# Nanobody mutants against a winged helix-turn-helix transcriptional regulator

Target, a winged helix-turn-helix transcriptional regulator from Lacticaseibacillus: MAYSSAQQEALKEFKQDIGHLNALSNTNRQRLIMMLGAAKNNSGVKVSDLADAIGLSQPATSHHLKRLKDIGMVASRHEGNMIYYYLTLDDTIARLERLASALRRQTEEYETGESQDS

Starting nanobody, numbered sequentially along the chain: DVQLQESGGGSVQAGGSLTLSCTASGLSGGILMSGWYRQAPGKERELIATIMFDGQTFYKDSVQGRFIITRDNTGDNTKSTVTLQMNRLKPEDTAVYYCNTLDRSSGRMTWGQGTRVTVSS

This is the structural model for those sequences.
Amino acid sequence: MAYSSAQQEALKEFKQDIGHLNALSNTNRQRLIMMLGAAKNNSGVKVSDLADAIGLSQPATSHHLKRLKDIGMVASRHEGNMIYYYLTLDDTIARLERLASALRRQTEEYETGESQDS
Amino acid sequence: DVQLQESGGGSVQAGGSLTLSCTASGLSGGILMSGWYRQAPGKERELIATIMFDGQTFYKDSVQGRFIITRDNTGDNTKSTVTLQMNRLKPEDTAVYYCNTLDRSSGRMTWGQGTRVTVSS
């Protein structure tokens, strides 16, 4: 059974975004993202402060931050011997918007029965 | 600059209660998180409770169920008070207690001077 054009788009987006979806599924990583987003400065937040806020060790916190950094959800900067993390969510937001649009189009095709073929 | 004023320490018999208070002033955008820490004689300072900007809390296992952290943002533009209600106190809770506050806009952490709590058996 062949997928429609909208179904193919949705499946493509799922496959391309699996790493981002997996990163967002963890409660500790969600808390880190929320805390970094709530900071009103572009300098970021120190790892030790993030660890204290969520009640994890610094190594465990650094491990979560590295996973987020590896997929581009956060970045780090060095200031002296200190490492600060900050959000870099533009690409992730674009991916989630593409997925949502693809799923919406699939739903609209079902309701109307229309094909995407010209 | 953020200033912290701690109060509420003292001596109490085992089983008793104390309330510690930590008022932050000079905030620029509110609190990202606040915490209570303690340091017993001969030990390292340990985190015991935190409260985040959205009200989520964390408690160390040794105080879970006995201590309650809360926050009141009286005068949102300038002040916030973080409170630690300590119930069913034990001699092992004897320590100097410190609050800290991470300012949301500057990202600077400020520490209190410490408040002594003594629990007698």

All structures and binding effects described here are computed predictions, not measurements.

## Valine in place of Phe53

The mutant with valine in place of Phe53 is predicted to underperform the template, the best design so far and here the starting nanobody. In CDR2, Phe53 rests against target Met34 and Ala38, whereas the mutant has no reliable docking arrangement. Valine may be too short to cover this nonpolar patch of helix. Phe53 stays.

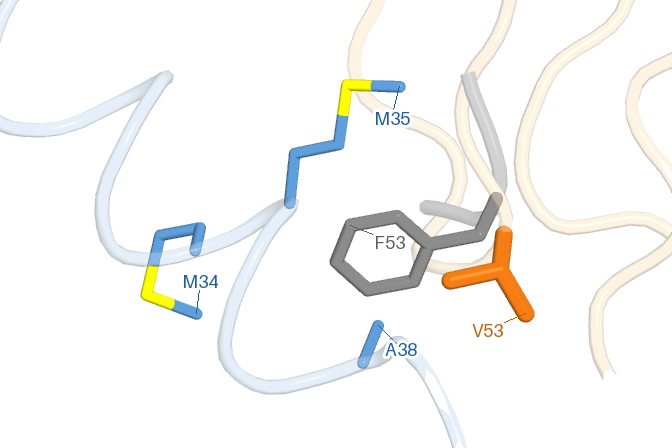
Valine in place of Phe53 near target Met34, Met35 and Ala38, with the old side chain gray, the new one orange and target residues blue. The close-ups each come from a single predicted structure, whose polar contacts are dashed; only those that persist from model to model count as bonds in the text.

## Leucine in place of Met52, aspartate in place of Gln56

With leucine in place of Met52 and aspartate in place of Gln56, both in CDR2, the nanobody is a tighter predicted binder than the template. Met52 only grazes target Arg31, Met35 and Ala53, while leucine packs against the latter two. Gln56 scarcely reaches Arg31, but the negatively charged aspartate forms a salt bridge with it. Either gain could outweigh binder Met33's lost contact with target Met35. Both mutations enter the template.

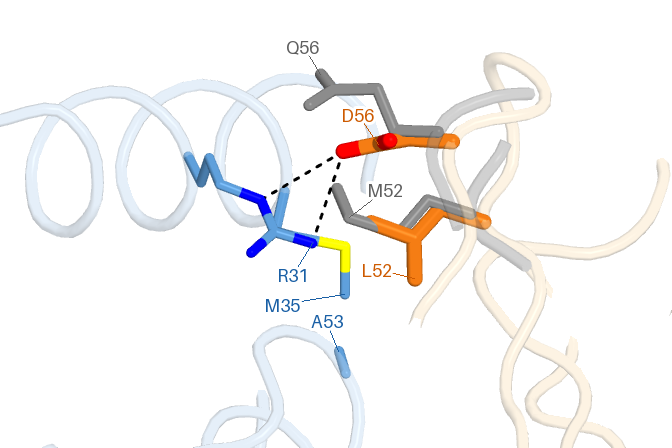
Leucine in place of Met52 and aspartate in place of Gln56, with target Arg31, Met35 and Ala53.

## Tyrosine in place of Leu52, asparagine in place of Gly107

The complex carrying tyrosine in place of Leu52 and asparagine in place of Gly107 is modelled as tighter than the template's. Tyrosine keeps leucine's contact with target Met35, extends to Arg31 and hydrogen-bonds to the Ala53 backbone. In CDR3, Gly107 merely brushes target Asn41. The asparagine amide, both donor and acceptor, suits this loop, bonding to Asn41, Ser43 and the Gly44 backbone while the residue packs against Gly44 and Val45. The two contributions cannot be separated, and both mutations are carried forward.

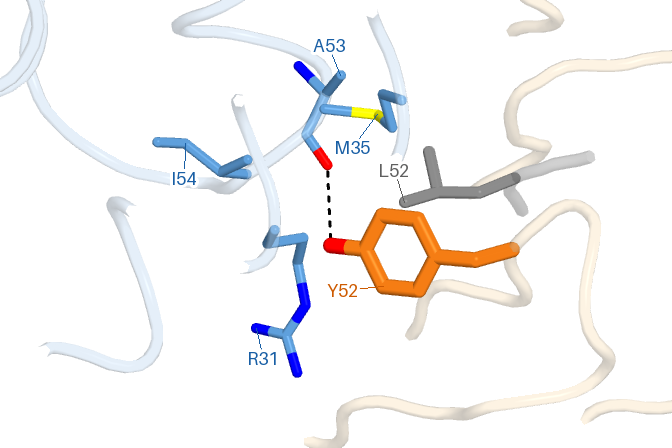
Tyrosine in place of Leu52, with target Arg31, Met35, Ala53 and Ile54.

## Leucine in place of Met33, leucine in place of Arg104

As a variant of the template, the mutant with leucine in place of both Met33 and Arg104 is a far weaker predicted binder. Met33, in CDR1, lies against target Met35 and Ala53. Arg104, in CDR3, hydrogen-bonds to the Ala38 backbone, packs against Ala39 and Lys40, and pairs backbones with Lys40. The mutant cannot be placed with confidence. Leucine lacks both methionine's flexibility and arginine's polar tip, and either could matter. Neither mutation is kept.

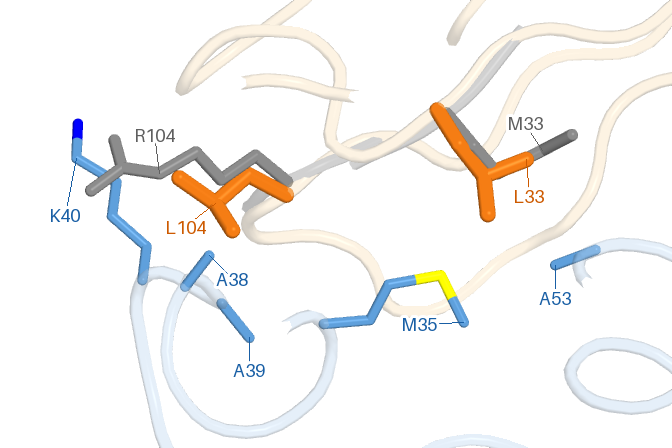
Leucine in place of Met33 and Arg104, laid onto the template's pose, with target Met35, Ala38, Ala39, Lys40 and Ala53.

## Glutamine in place of Asn107, threonine in place of Met109

With glutamine in place of Asn107 and threonine in place of Met109, predicted engagement with the target fades sharply. The longer glutamine bonds to the target's Asn41 and Gly44 backbones but loses Ser43. Threonine hydrogen-bonds to target Asp49 but gives up methionine's packing across Asp49, Asp52 and Ala53. Binder Met33 and Phe53 also lose Met35, so the polar contacts may not repay the lost packing. The template is unchanged.

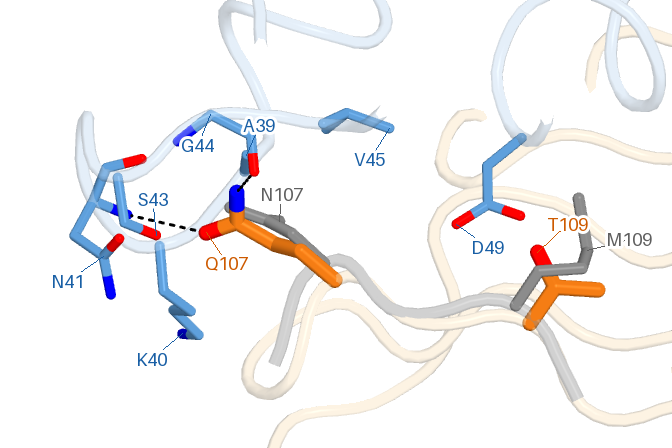
Glutamine in place of Asn107 and threonine in place of Met109, with target Ala39, Lys40, Asn41, Ser43, Gly44, Val45 and Asp49.

## Methionine in place of Leu102

With methionine in place of Leu102, the nanobody is predicted to bind more loosely. This CDR3 position keeps its contact with target Val45 and adds Asp49, but its neighbours lose theirs: Arg104 with target Ala39, Asn107 with Asn41, and the Met109 backbone with Asp49. The longer side chain may unsettle the loop. Leu102 stays.

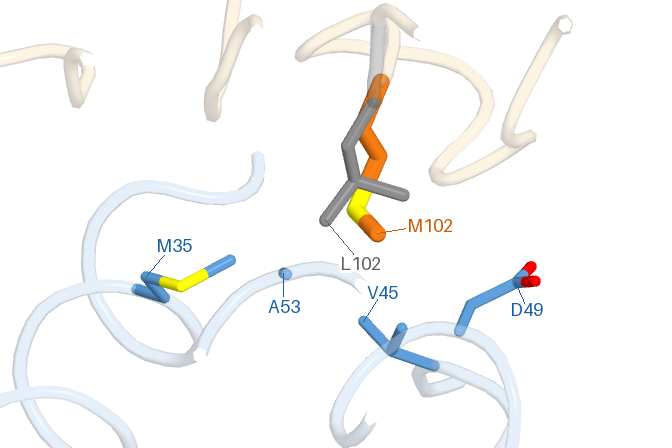
Methionine in place of Leu102, with target Met35, Val45, Asp49 and Ala53.

## Valine in place of Leu32, lysine in place of Tyr52

Valine in place of Leu32, combined with lysine in place of Tyr52, is predicted to fall far short of the template. Leu32, in CDR1, covers target Ala38 and Ala39, and Tyr52 spans Arg31, Met35 and Ala53. No dependable complex emerges for the mutant. Valine has less reach, and lysine would bring positive charge near Arg31, so either may be responsible. Both are discarded.

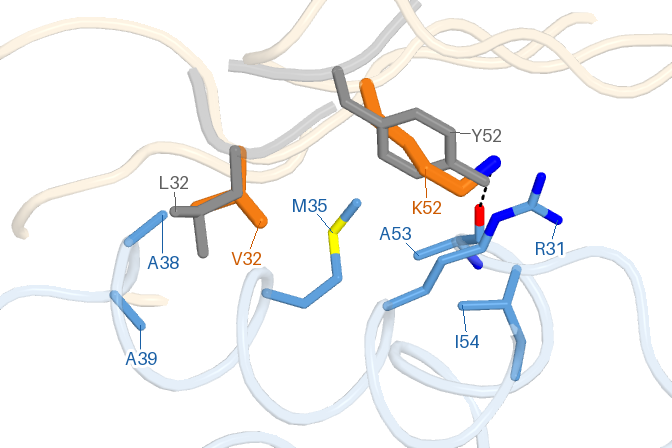
Valine in place of Leu32 and lysine in place of Tyr52, with target Arg31, Met35, Ala38, Ala39, Ala53 and Ile54.

## Proline in place of Leu32, aspartate in place of Tyr52

Proline in place of Leu32 and aspartate in place of Tyr52 give a much looser predicted binder than the template, with an uncertain orientation. Proline could distort CDR1 where leucine meets target Ala38 and Ala39. Aspartate complements target Arg31 in charge but offers no ring to cover Met35. The template stands.

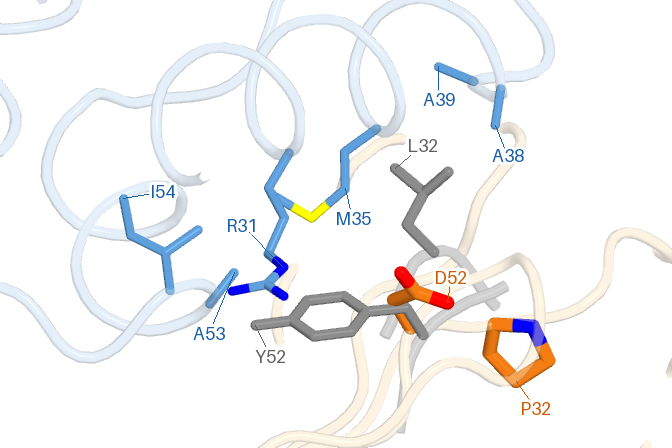
Proline in place of Leu32 and aspartate in place of Tyr52, laid onto the template's pose, with target Arg31, Met35, Ala38, Ala39, Ala53 and Ile54.

## Phenylalanine in place of Tyr52, aspartate in place of Phe53

The complex with phenylalanine in place of Tyr52 and aspartate in place of Phe53 is expected to be far less tight than the template's, and its geometry is unresolved. Phenylalanine lacks the hydroxyl available for bonding to target Ala53. Aspartate puts a charge where a ring covers target Met34, Met35 and Ala38. The hydroxyl's own value therefore remains unknown. Neither mutation is retained.

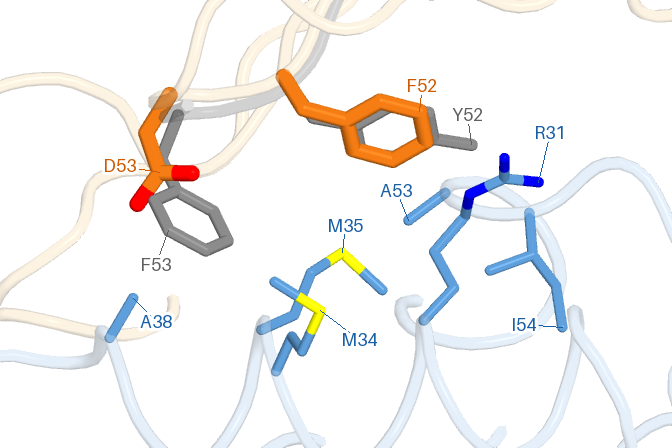
Phenylalanine in place of Tyr52 and aspartate in place of Phe53, laid onto the template's pose, with target Arg31, Met34, Met35, Ala38, Ala53 and Ile54.

## Serine in place of Thr50

As a variant of the template, the mutant with serine in place of Thr50 is a stronger predicted binder. By this stage Thr50, in CDR2, has only a glancing contact with target Ala53. Serine, one methyl group smaller, makes no lasting target contact, and binder Met33 loses target Met35. The contacts do not explain the gain. Ser50 joins the template.

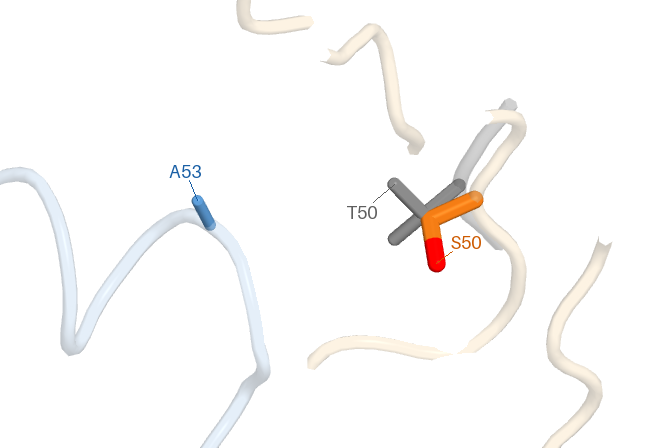
Serine in place of Thr50, with target Ala53.

## Arginine in place of Asp54, isoleucine in place of Arg104

With arginine in place of Asp54 and isoleucine in place of Arg104, engagement with the target is expected to weaken greatly. Asp54, in CDR2, hardly touches target Met34, and arginine finds no steady partner. Isoleucine preserves the packing and backbone pairing with target Lys40 but loses Ala38 and Ala39. Binder Ser28 also loses its backbone bond to Lys40, and Phe53 leaves Met34. Both loops appear disturbed, and both mutations are dropped.

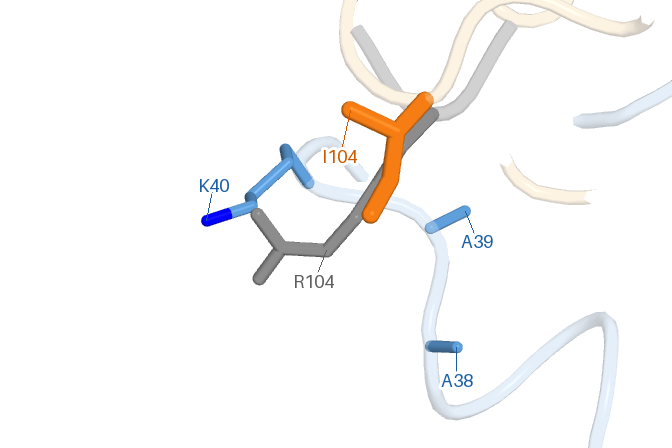
Isoleucine in place of Arg104, with target Ala38, Ala39 and Lys40.

## Lysine in place of Met33, isoleucine in place of Tyr52

After lysine goes in place of Met33 and isoleucine in place of Tyr52, the nanobody is computed to bind much more loosely. Lysine adds target Asp52 to methionine's contact with Ala53, but forms no salt bridge. Isoleucine packs against target Met35 and Ala53 without tyrosine's hydrogen bond or reach to Arg31. Framework Tyr37 and Leu47 also rearrange their contacts. A poorly compensated charge or the missing tyrosine could explain the decline. The template is retained.

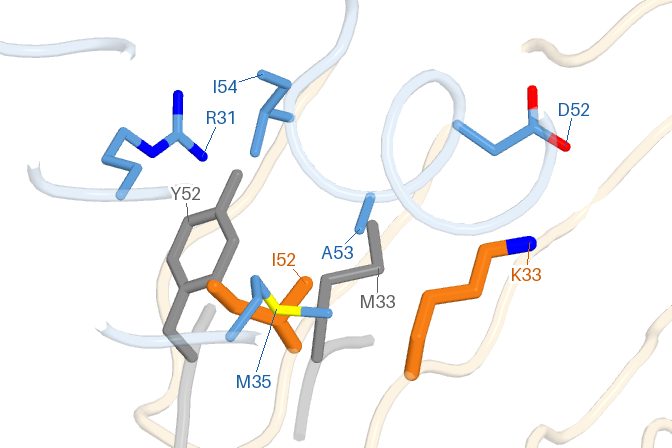
Lysine in place of Met33 and isoleucine in place of Tyr52, with target Arg31, Met35, Asp52, Ala53 and Ile54.

## Tryptophan in place of Met109

Tryptophan in place of Met109 is predicted to underperform the template by a wide margin. Met109 lies along target Asp49, Asp52 and Ala53 and bonds to Asp49 through its backbone, whereas the mutant yields no trustworthy placement. A rigid indole is probably too bulky for a site that accommodates a slender, flexible chain. Met109 stays.

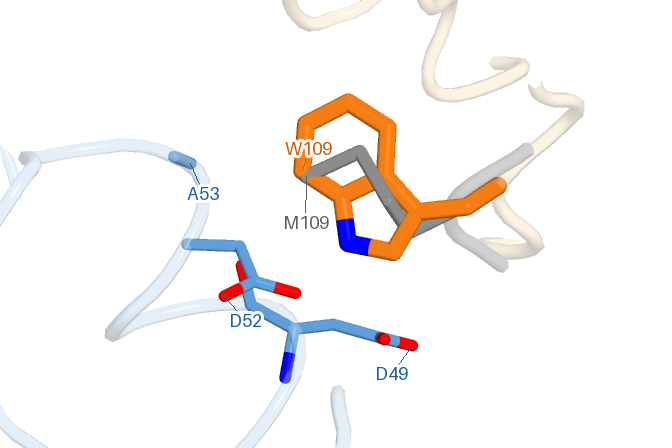
Tryptophan in place of Met109, with target Asp49, Asp52 and Ala53.

## Tyrosine in place of Met33, arginine in place of Leu102

The mutant with tyrosine in place of Met33 and arginine in place of Leu102 is a far looser predicted binder than the template. The original residues make nonpolar contacts with target Ala53 and Val45, respectively, and the mutant does not dock convincingly. Both replacements are larger and more polar, so crowding or charge burial is plausible. Neither is adopted.

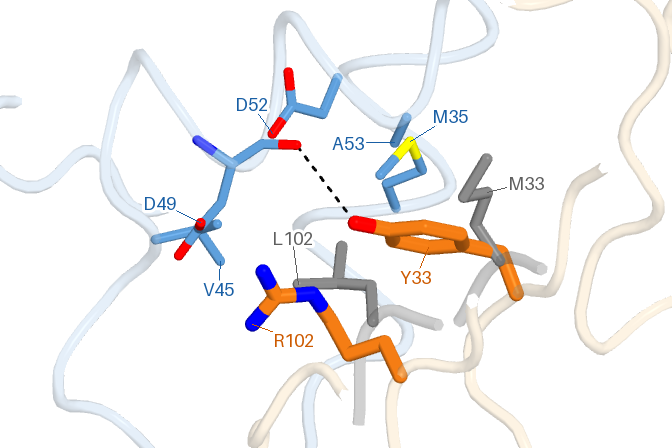
Tyrosine in place of Met33 and arginine in place of Leu102, with target Met35, Val45, Asp49, Asp52 and Ala53.

## Tyrosine in place of Arg104

The complex with tyrosine in place of Arg104 is computed to be less tight than the template's. The ring packs against target Ala38, Ala39 and Lys40, but arginine's hydrogen bonds to the Ala38 and Lys40 backbones disappear. So do the backbone bonds from binder Ser28 to Lys40 and from Ser105 to Asn41. Packing alone seems insufficient at this helix end. Arg104 stays.

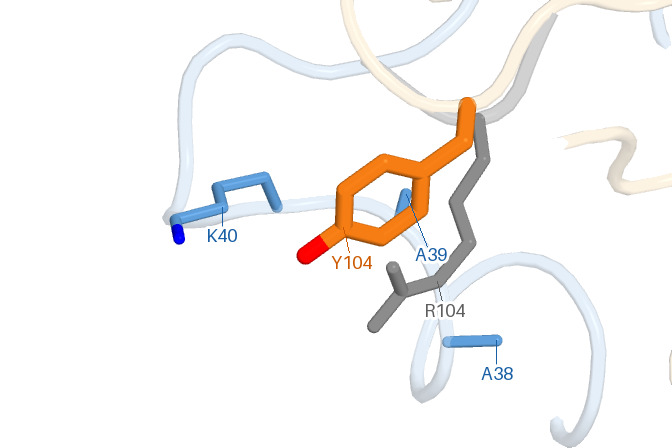
Tyrosine in place of Arg104, with target Ala38, Ala39 and Lys40.

## Lysine in place of Ser28, isoleucine in place of Leu102

As a variant of the template, the mutant with lysine in place of Ser28 and isoleucine in place of Leu102 is a much weaker predicted binder. In CDR1, lysine loses serine's backbone bond to target Lys40, possibly through charge repulsion. Isoleucine, branched nearer the backbone, only skims target Val45, where leucine packs. As with methionine at 102, binder Met109 loses its backbone bond to Asp49, suggesting that leucine's shape helps seat CDR3. Both mutations are discarded.

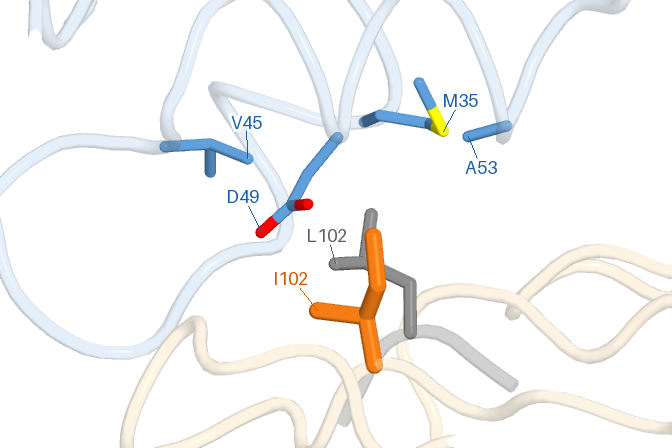
Isoleucine in place of Leu102, with target Met35, Val45, Asp49 and Ala53.

## Asparagine in place of Tyr52, lysine in place of Arg104

With asparagine in place of Tyr52 and lysine in place of Arg104, modelled engagement falls steeply. The nanobody shifts on the target: asparagine leaves Arg31, Met35 and Ala53 and just brushes Arg95, while lysine holds no stable contact. Lysine conserves arginine's charge but not its branched array of hydrogen-bond donors. Changing two well-connected residues together may release the original pose. The template is unchanged.

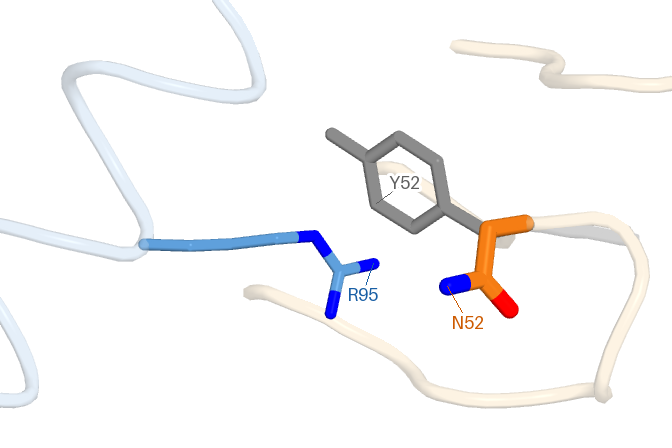
Asparagine in place of Tyr52, with the template laid onto the new pose and target Arg95 shown.

## Glutamate in place of Phe53

With glutamate in place of Phe53, the nanobody is expected to bind less tightly. Glutamate retains target Ala38 but loses Met34 and Met35, and binder Ser28 loses its bond to Lys40. Together with the valine result, this suggests that the patch favors a large nonpolar side chain. Phe53 stays.

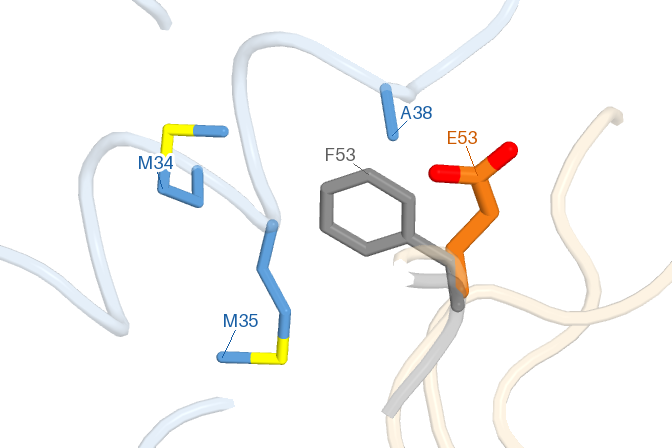
Glutamate in place of Phe53, with target Met34, Met35 and Ala38.

## Final design and the target's preferences

The best design has serine in place of Thr50, tyrosine in place of Met52, aspartate in place of Gln56 and asparagine in place of Gly107. It is predicted to bind far better than the starting nanobody, with a confidently modelled interface.

Final nanobody: DVQLQESGGGSVQAGGSLTLSCTASGLSGGILMSGWYRQAPGKERELIASIYFDGDTFYKDSVQGRFIITRDNTGDNTKSTVTLQMNRLKPEDTAVYYCNTLDRSSNRMTWGQGTRVTVSS

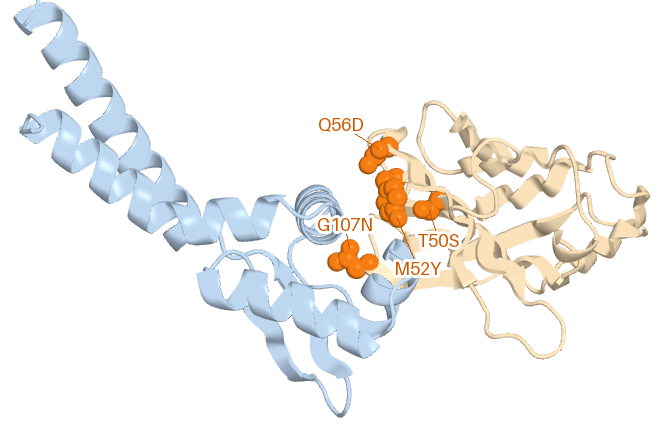
The final complex, with the target pale blue, the binder pale orange and the side chains that differ from the start as orange spheres.

The predictions favor nonpolar cover for the target's helices: aromatic Phe53 over Met34, Met35 and Ala38, Leu32 beside Ala38 and Ala39, and flexible Met33 and Met109 against Ala53. Binder Tyr52 combines packing with a hydrogen bond to Ala53, and acidic Asp56 pairs with target Arg31. The target loop from Ala39 to Val45 is best met by the hydrogen bonding of Arg104 and Asn107, with Leu102 against Val45. Serine is preferred to threonine at binder position 50, for unclear reasons.

Single mutations argue against a small or acidic residue at binder position 53, methionine at 102, tyrosine at 104 and a bulky ring at 109. The preferences at 32, 33, 52, 56 and 107 rest on paired mutations and are less certain. Overall, the predictions disfavor adding a local contact at the cost of the surrounding backbone hydrogen bonds.